# Nanobody substitutions against an unannotated Actinomycetota protein

The target is an unannotated protein from Actinomycetota.

Target sequence: MHDFYIMCFMSSFLESSEDLPSWTFFSNHAHVLVCVAKQPDMRLGDIARRVGIRERTVHRIIQDLSESGYITILKDGRNNVYEVNLNRPLRHPLESDHDIRAVISPLLKKSKSS

Starting nanobody: EVQLVESGGGVVQPGGSLRLSCAASGSLASFDRIYWYRQAAGIERELIATINEFGYYYYVDSVKGRFTISRDNSENTMYLQMNSLRAEDTGLYYCAALRSTRGGNVRYWGQGTLVTVSS

This is the structural model for those sequences.
Amino acid sequence: MHDFYIMCFMSSFLESSEDLPSWTFFSNHAHVLVCVAKQPDMRLGDIARRVGIRERTVHRIIQDLSESGYITILKDGRNNVYEVNLNRPLRHPLESDHDIRAVISPLLKKSKSS
Amino acid sequence: EVQLVESGGGVVQPGGSLRLSCAASGSLASFDRIYWYRQAAGIERELIATINEFGYYYYVDSVKGRFTISRDNSENTMYLQMNSLRAEDTGLYYCAALRSTRGGNVRYWGQGTLVTVSS
């Protein structure tokens, strides 16, 4: 049972690596935000697979986001649930007149078929 | 000041259904996230369901597949549909809403509505 899930995970991870562009407009911090905004209880391993990075890197990114106020980590028994705050300002001086909402909201809007 | 008022609680047998309503005195569309919490006797209030402004939701494991959170912006009301109720679902149910600002988060609470599941 567990081996089936591992095989599916490895297949998805390899496909992501083969299909990922050499660069993207958004950082992995933004990608992690999108993941947890869409599924607030997403596990670190699933985030890592979807973003295409190692799980320890996801853990570091979540700490960064929490310490800067972009997410709040809520407990539900043993699992983390993430609450995103999109009204926090962007961090780079070139971006500082805007909140993270300006960047993330277009990626979170559901299509009309959703 | 925004006020939230819950209704729809009552006594129901195991396996039954209830729909809770939470009416907002202001525009519900102005909130970034809405919640349902419950509190059983002698236990801390627990988050059971939440949905953000984009329609992405979360449910605690104990209610997944049985409860559905929703909102109707035209009626300024949010809902919790509770199916297949169990004795352990007995408790006081609260709605809450979050408005996120650059200065921080402001959270509004309802007064609670009692749900009793008994045979």

All structures and outcomes here are computed from predicted models of the binding interface, not measured.

## D32Y

Problem: In the starting nanobody, D32 of CDR1 forms a salt bridge with target R101. What happens with tyrosine in its place?

Solution: Predicted affinity is about the same, and the start remains the running best. Y32 only grazes target V84 and R101. Either the salt bridge contributes little, or the ring makes up for its loss.

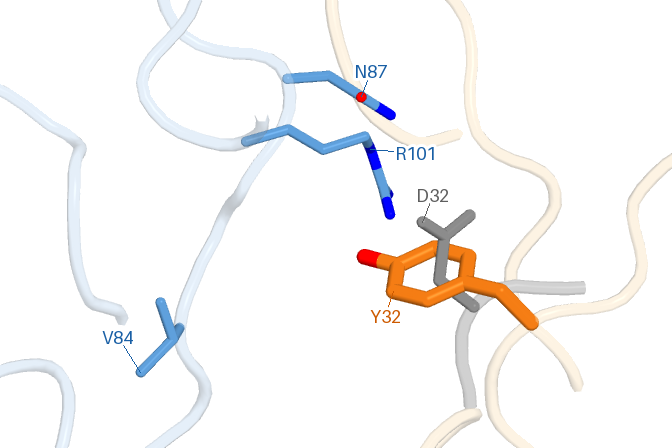
D32Y near target V84, N87 and R101, with the old side chain gray, the new one orange and target residues blue. Dashes in these pictures mark polar contacts in a single prediction; only those that persist from model to model count as bonds in the text.

## Y56K

Problem: Y56 in CDR2 rests against target K38, L108 and K110 and hydrogen-bonds to the L108 backbone. How does lysine fare here?

Solution: Computed binding drops sharply, so Y56 stays. The model cannot place K56 reliably, leaving its contacts unknown. Losing the ring and bringing a positive charge toward target lysines are both plausible costs.

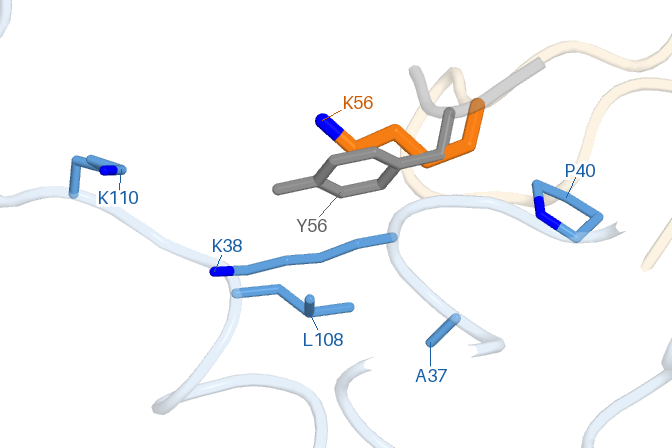
Y56K with target A37, K38, P40, L108 and K110.

## D32E

Problem: Binder D32, the partner of target R101, becomes glutamate. What does a longer side chain with the same charge do?

Solution: Predicted affinity is higher, and this design becomes the running best. E32 keeps the salt bridge and adds a hydrogen bond to target N87. The extra methylene probably lets the carboxylate reach that loop.

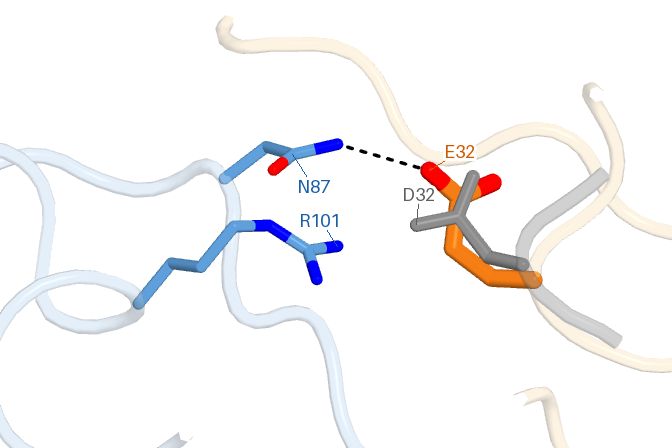
D32E with target N87 and R101.

## N52V

Problem: N52 in CDR2 hydrogen-bonds to the backbone of A37, in a target helix. What follows from substituting valine?

Solution: The design is expected to be a far weaker binder and is set aside. No dependable placement emerges for V52. Its branched, nonpolar side chain cannot make the amide's hydrogen bond, which may be needed to seat CDR2.

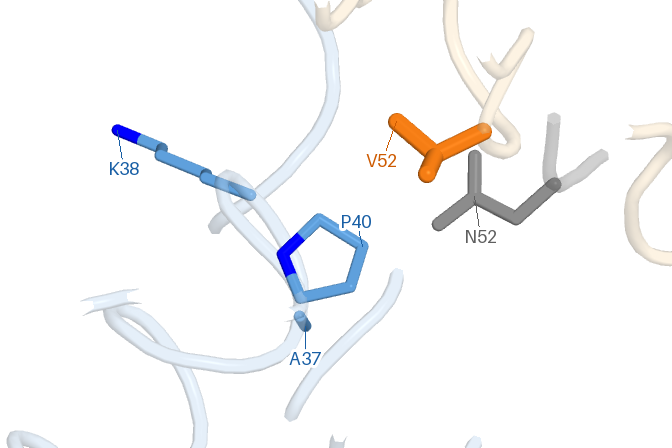
N52V with target A37, K38 and P40.

## Y56W

Problem: Binder Y56 lies against target K38, L108 and K110 and bonds to the L108 backbone. How does the larger aromatic tryptophan compare?

Solution: The modelled interface deteriorates, and tyrosine is retained. W56 keeps the backbone hydrogen bond and the contacts with both lysines, but no longer packs against L108. The indole seems to fit this surface less closely.

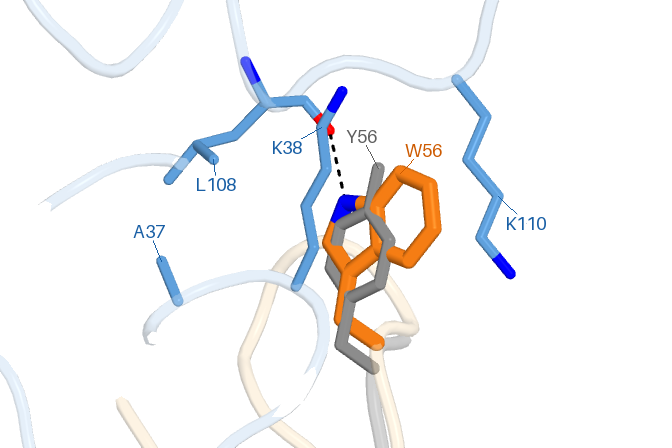
Y56W with target A37, K38, L108 and K110.

## Y58M

Problem: Y58 in CDR2 covers target P40, D41 and V81. What is the effect of a flexible methionine?

Solution: Computed binding holds steady, and the running best keeps Y58. M58 covers the same residues, although binder F54 loses contact with target K109. This patch appears to need nonpolar bulk more than a ring.

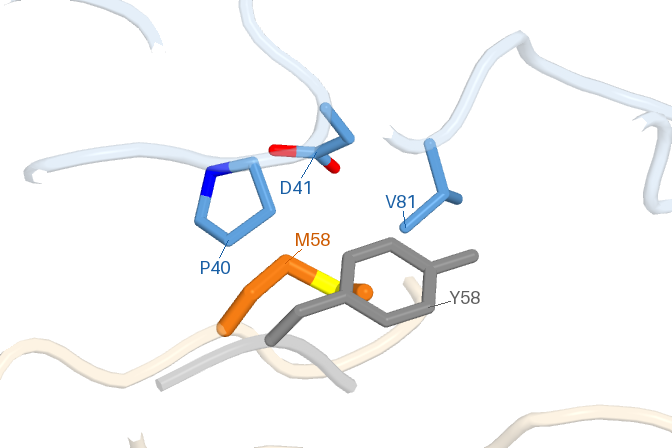
Y58M with target P40, D41 and V81.

## E53L

Problem: E53 in CDR2 makes a salt bridge with R101, on a target helix. What happens when it becomes leucine?

Solution: Predicted affinity is much lower, so E53 stays. L53 hardly reaches R101, and binder E46 now sits near the like-charged target D76. The lost charge pairing is the likely main cost, perhaps compounded by that repulsion.

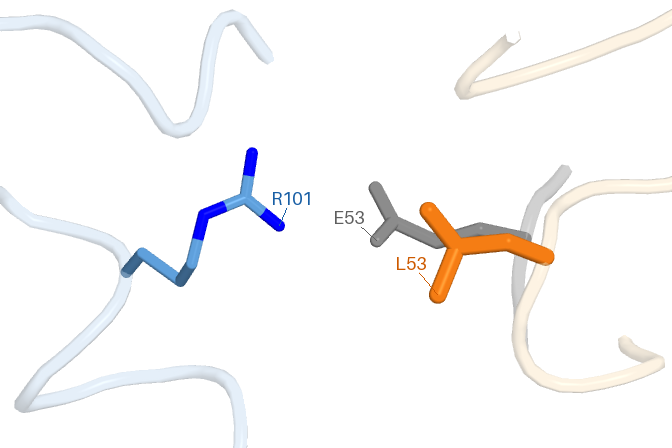
E53L with target R101.

## R102F

Problem: R102 in CDR3 leans on target P89, and its backbone hydrogen-bonds to target R88. How does phenylalanine do against this loop?

Solution: Computed binding goes down, and the substitution is dropped. F102 makes no lasting contact with the target. Even the backbone bond disappears, suggesting that arginine's long, flexible side chain helps position this part of CDR3.

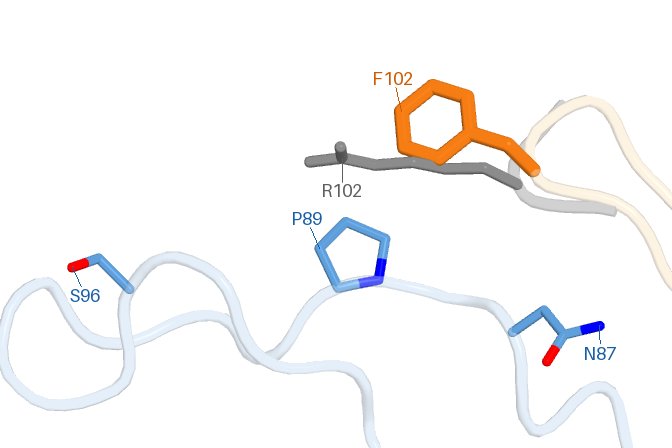
R102F with target N87, P89 and S96.

## G103N

Problem: G103 in CDR3 only brushes target R88. What comes of giving it an asparagine side chain?

Solution: The modelled interface is neither better nor worse, and G103 stays. N103 finds no consistent partner on the target, which probably explains why the amide makes so little difference.

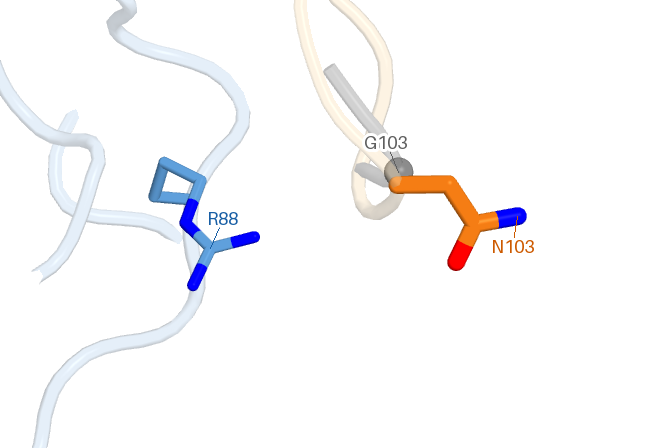
G103N with target R88.

## R33N

Problem: R33 in CDR1 has marginal contact with target P40 and E83. What does a shorter, neutral asparagine change?

Solution: This design is expected to be a stronger binder, making D32E/R33N the running best. N33 merely skims E83, so the contacts do not explain the gain. One possibility is that the bulky arginine is awkward to accommodate.

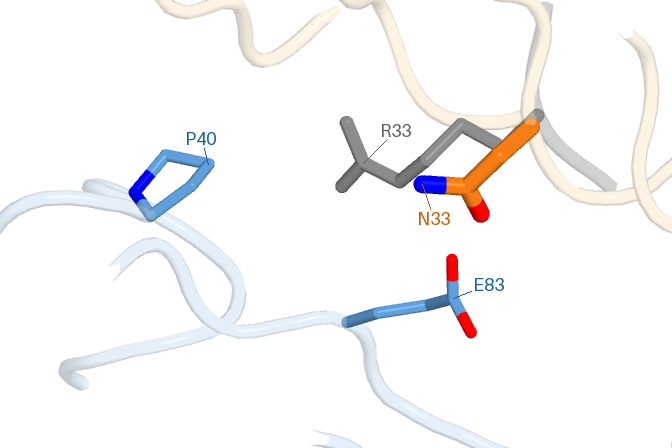
R33N with target P40 and E83.

## L98R

Problem: L98 in CDR3 sits against E83, on a target strand. How does the design respond to arginine here?

Solution: Computed binding goes up, and the running best becomes D32E/R33N/L98R. R98 still packs against E83, forms a salt bridge with it, and hydrogen-bonds to target N85 and the V84 backbone. Binder E32 also gains a hydrogen bond to the target backbone at L86, as does binder S100 at L86 and N87. A hydrogen-bond donor probably suits this polar stretch better than leucine and helps nearby binder residues settle.

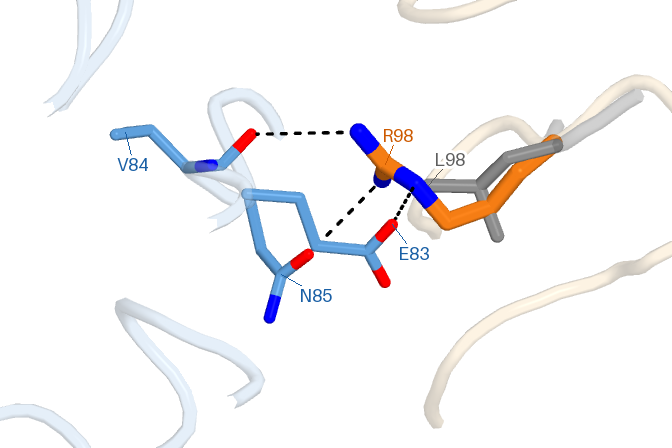
L98R with target E83, V84 and N85.

## Y56I

Problem: Binder Y56 now touches target A37 as well as K38, L108 and K110, and still bonds to the L108 backbone. What results from using isoleucine?

Solution: The modelled interface deteriorates badly, so Y56 is kept. I56 contacts target K38, P40 and L108 but loses A37, K110 and the backbone bond. Binder N52 also loses its bond to A37. Hydrophobicity alone appears insufficient without tyrosine's shape and hydroxyl.

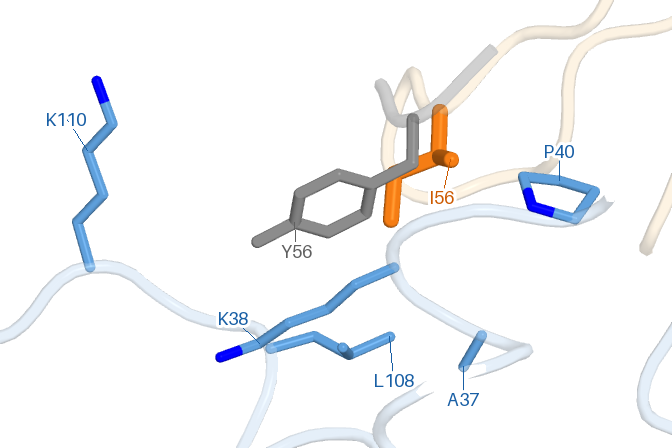
Y56I with target A37, K38, P40, L108 and K110.

## R98H

Problem: Binder R98 packs and forms a salt bridge with target E83, and hydrogen-bonds to target N85 and the V84 backbone. How does histidine compare?

Solution: Predicted affinity is essentially unchanged, and R98 stays. H98 packs against E83 and hydrogen-bonds to E83 and N85. Binder R102 gains a backbone-to-backbone bond with target N87, while binder N105 loses its bonds to target T72 and N85. Hydrogen bonding at position 98 may matter more than a full positive charge.

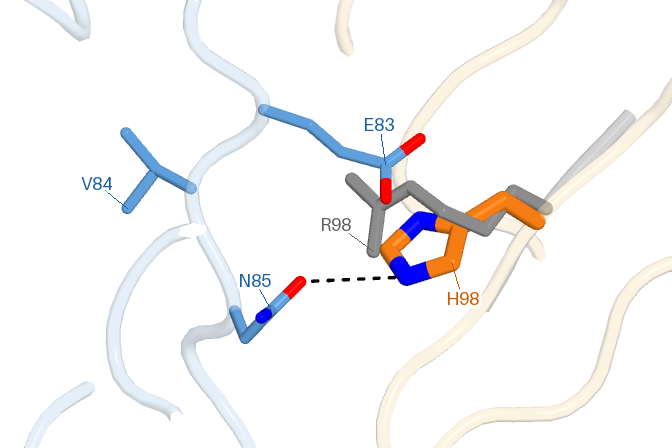
R98H with target E83, V84 and N85.

## E32Y

Problem: In the running best, binder E32 hydrogen-bonds to target N87 and the L86 backbone. What does tyrosine do in this setting?

Solution: Computed binding falls steeply, and glutamate is retained. Y32 has only a glancing contact with target R101, and binder S100 loses its bonds to the L86 and N87 backbone. The contrast with the neutral D32Y probably reflects what is removed: E32 supports a network along this target loop that D32 does not.

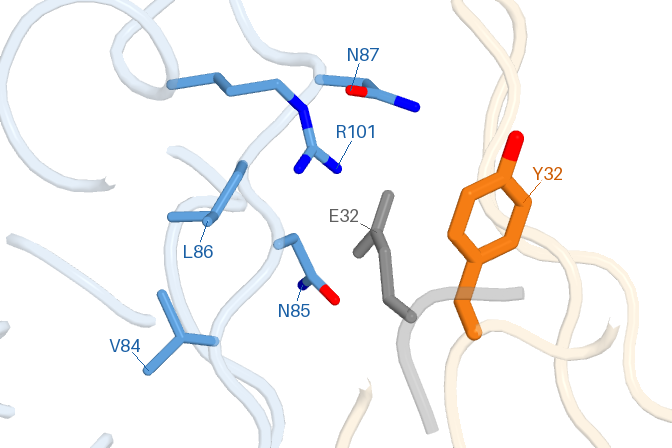
E32Y with target V84, N85, L86, N87 and R101.

## Y57E

Problem: Y57 in CDR2 makes only faint contact with target P40. What happens when glutamate replaces the ring?

Solution: The design is expected to bind about as well, and the running best is unchanged. E57 is similarly peripheral to P40, so this side chain likely contributes little. Binder N105 loses its bonds to target T72 and N85, again without evident cost.

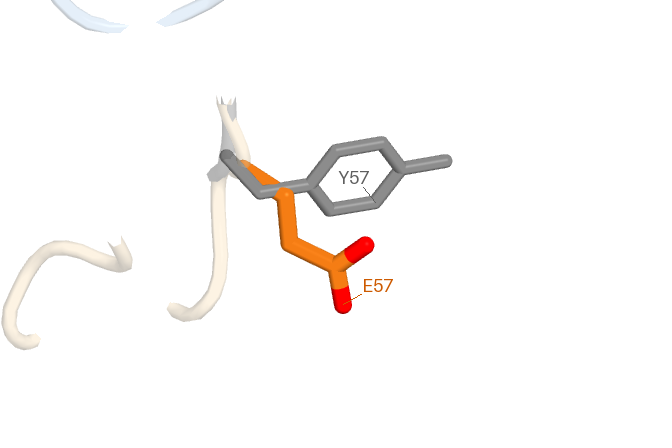
Y57E, with no target residue near enough to be drawn.

## F54Y

Problem: F54 in CDR2 nestles among target L86, S105, L108 and K109. What is the effect of adding a hydroxyl to its ring?

Solution: Computed binding stays level, and F54 remains. Y54 preserves the packing and adds hydrogen bonds to target R101 and S105. The ring probably does most of the work, with the new bonds only repaying the cost of taking the hydroxyl out of water.

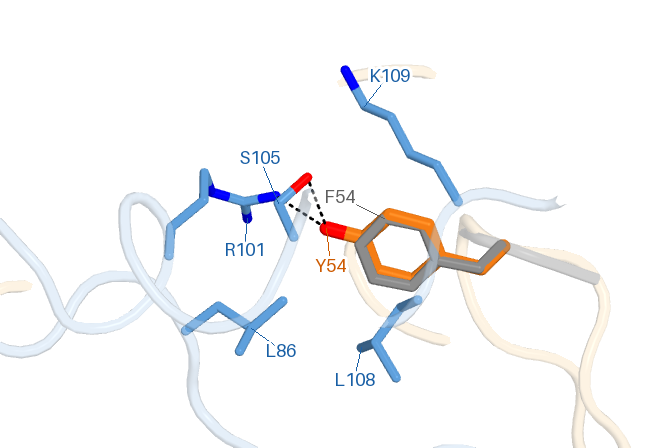
F54Y with target L86, R101, S105, L108 and K109.

## R107Y

Problem: R107 in CDR3 forms a salt bridge with target E83. How does an uncharged tyrosine fare?

Solution: There is no clear change in predicted affinity, so R107 is kept. Y107 hydrogen-bonds to E83 instead. A neutral donor seems adequate, perhaps because binder R98 already pairs with that charge.

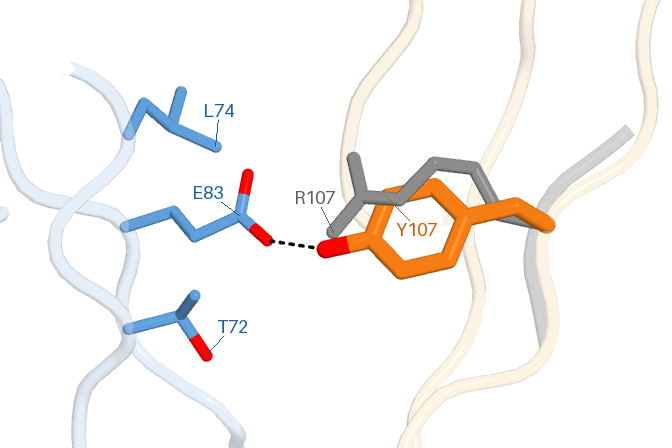
R107Y with target T72, L74 and E83.

## D32E/R33N/L98R

The best design overall carries D32E/R33N/L98R. Its interface is modelled with confidence, and its predicted affinity is far higher than that of the start.

Final nanobody: EVQLVESGGGVVQPGGSLRLSCAASGSLASFENIYWYRQAAGIERELIATINEFGYYYYVDSVKGRFTISRDNSENTMYLQMNSLRAEDTGLYYCAARRSTRGGNVRYWGQGTLVTVSS

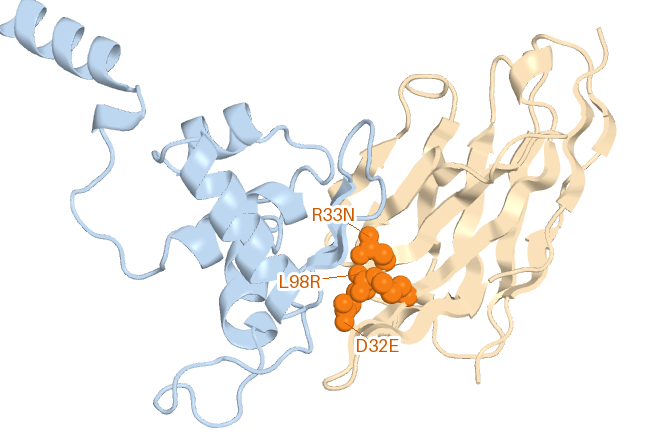
The final complex, with the target pale blue, the binder pale orange and the D32E/R33N/L98R side chains as orange spheres.

In the binder's CDR2, the predictions favor asparagine at 52 to bond to the target A37 backbone, glutamate at 53 to pair with target R101, and an aromatic ring at 54 against target L86 and L108. Position 56 prefers tyrosine, which both packs against L108 and bonds to its backbone. Position 58 accepts tyrosine or methionine over target P40 and V81.

Along the target stretch from E83 to P89, they favor polar side chains with enough reach: glutamate at binder position 32, a donor such as arginine or histidine at 98, and arginine at 102. Binder S100 takes part in this network, though it is never varied. Asparagine is preferred to arginine at 33, for reasons that remain unclear.

The substitutions to avoid, by these predictions, are lysine, isoleucine or tryptophan at binder position 56, and nonpolar or aromatic replacements like those tried for E32, N52, E53 and R102. Positions 57, 103 and 107 appear more forgiving, though the alternatives tried there bring no computed gain.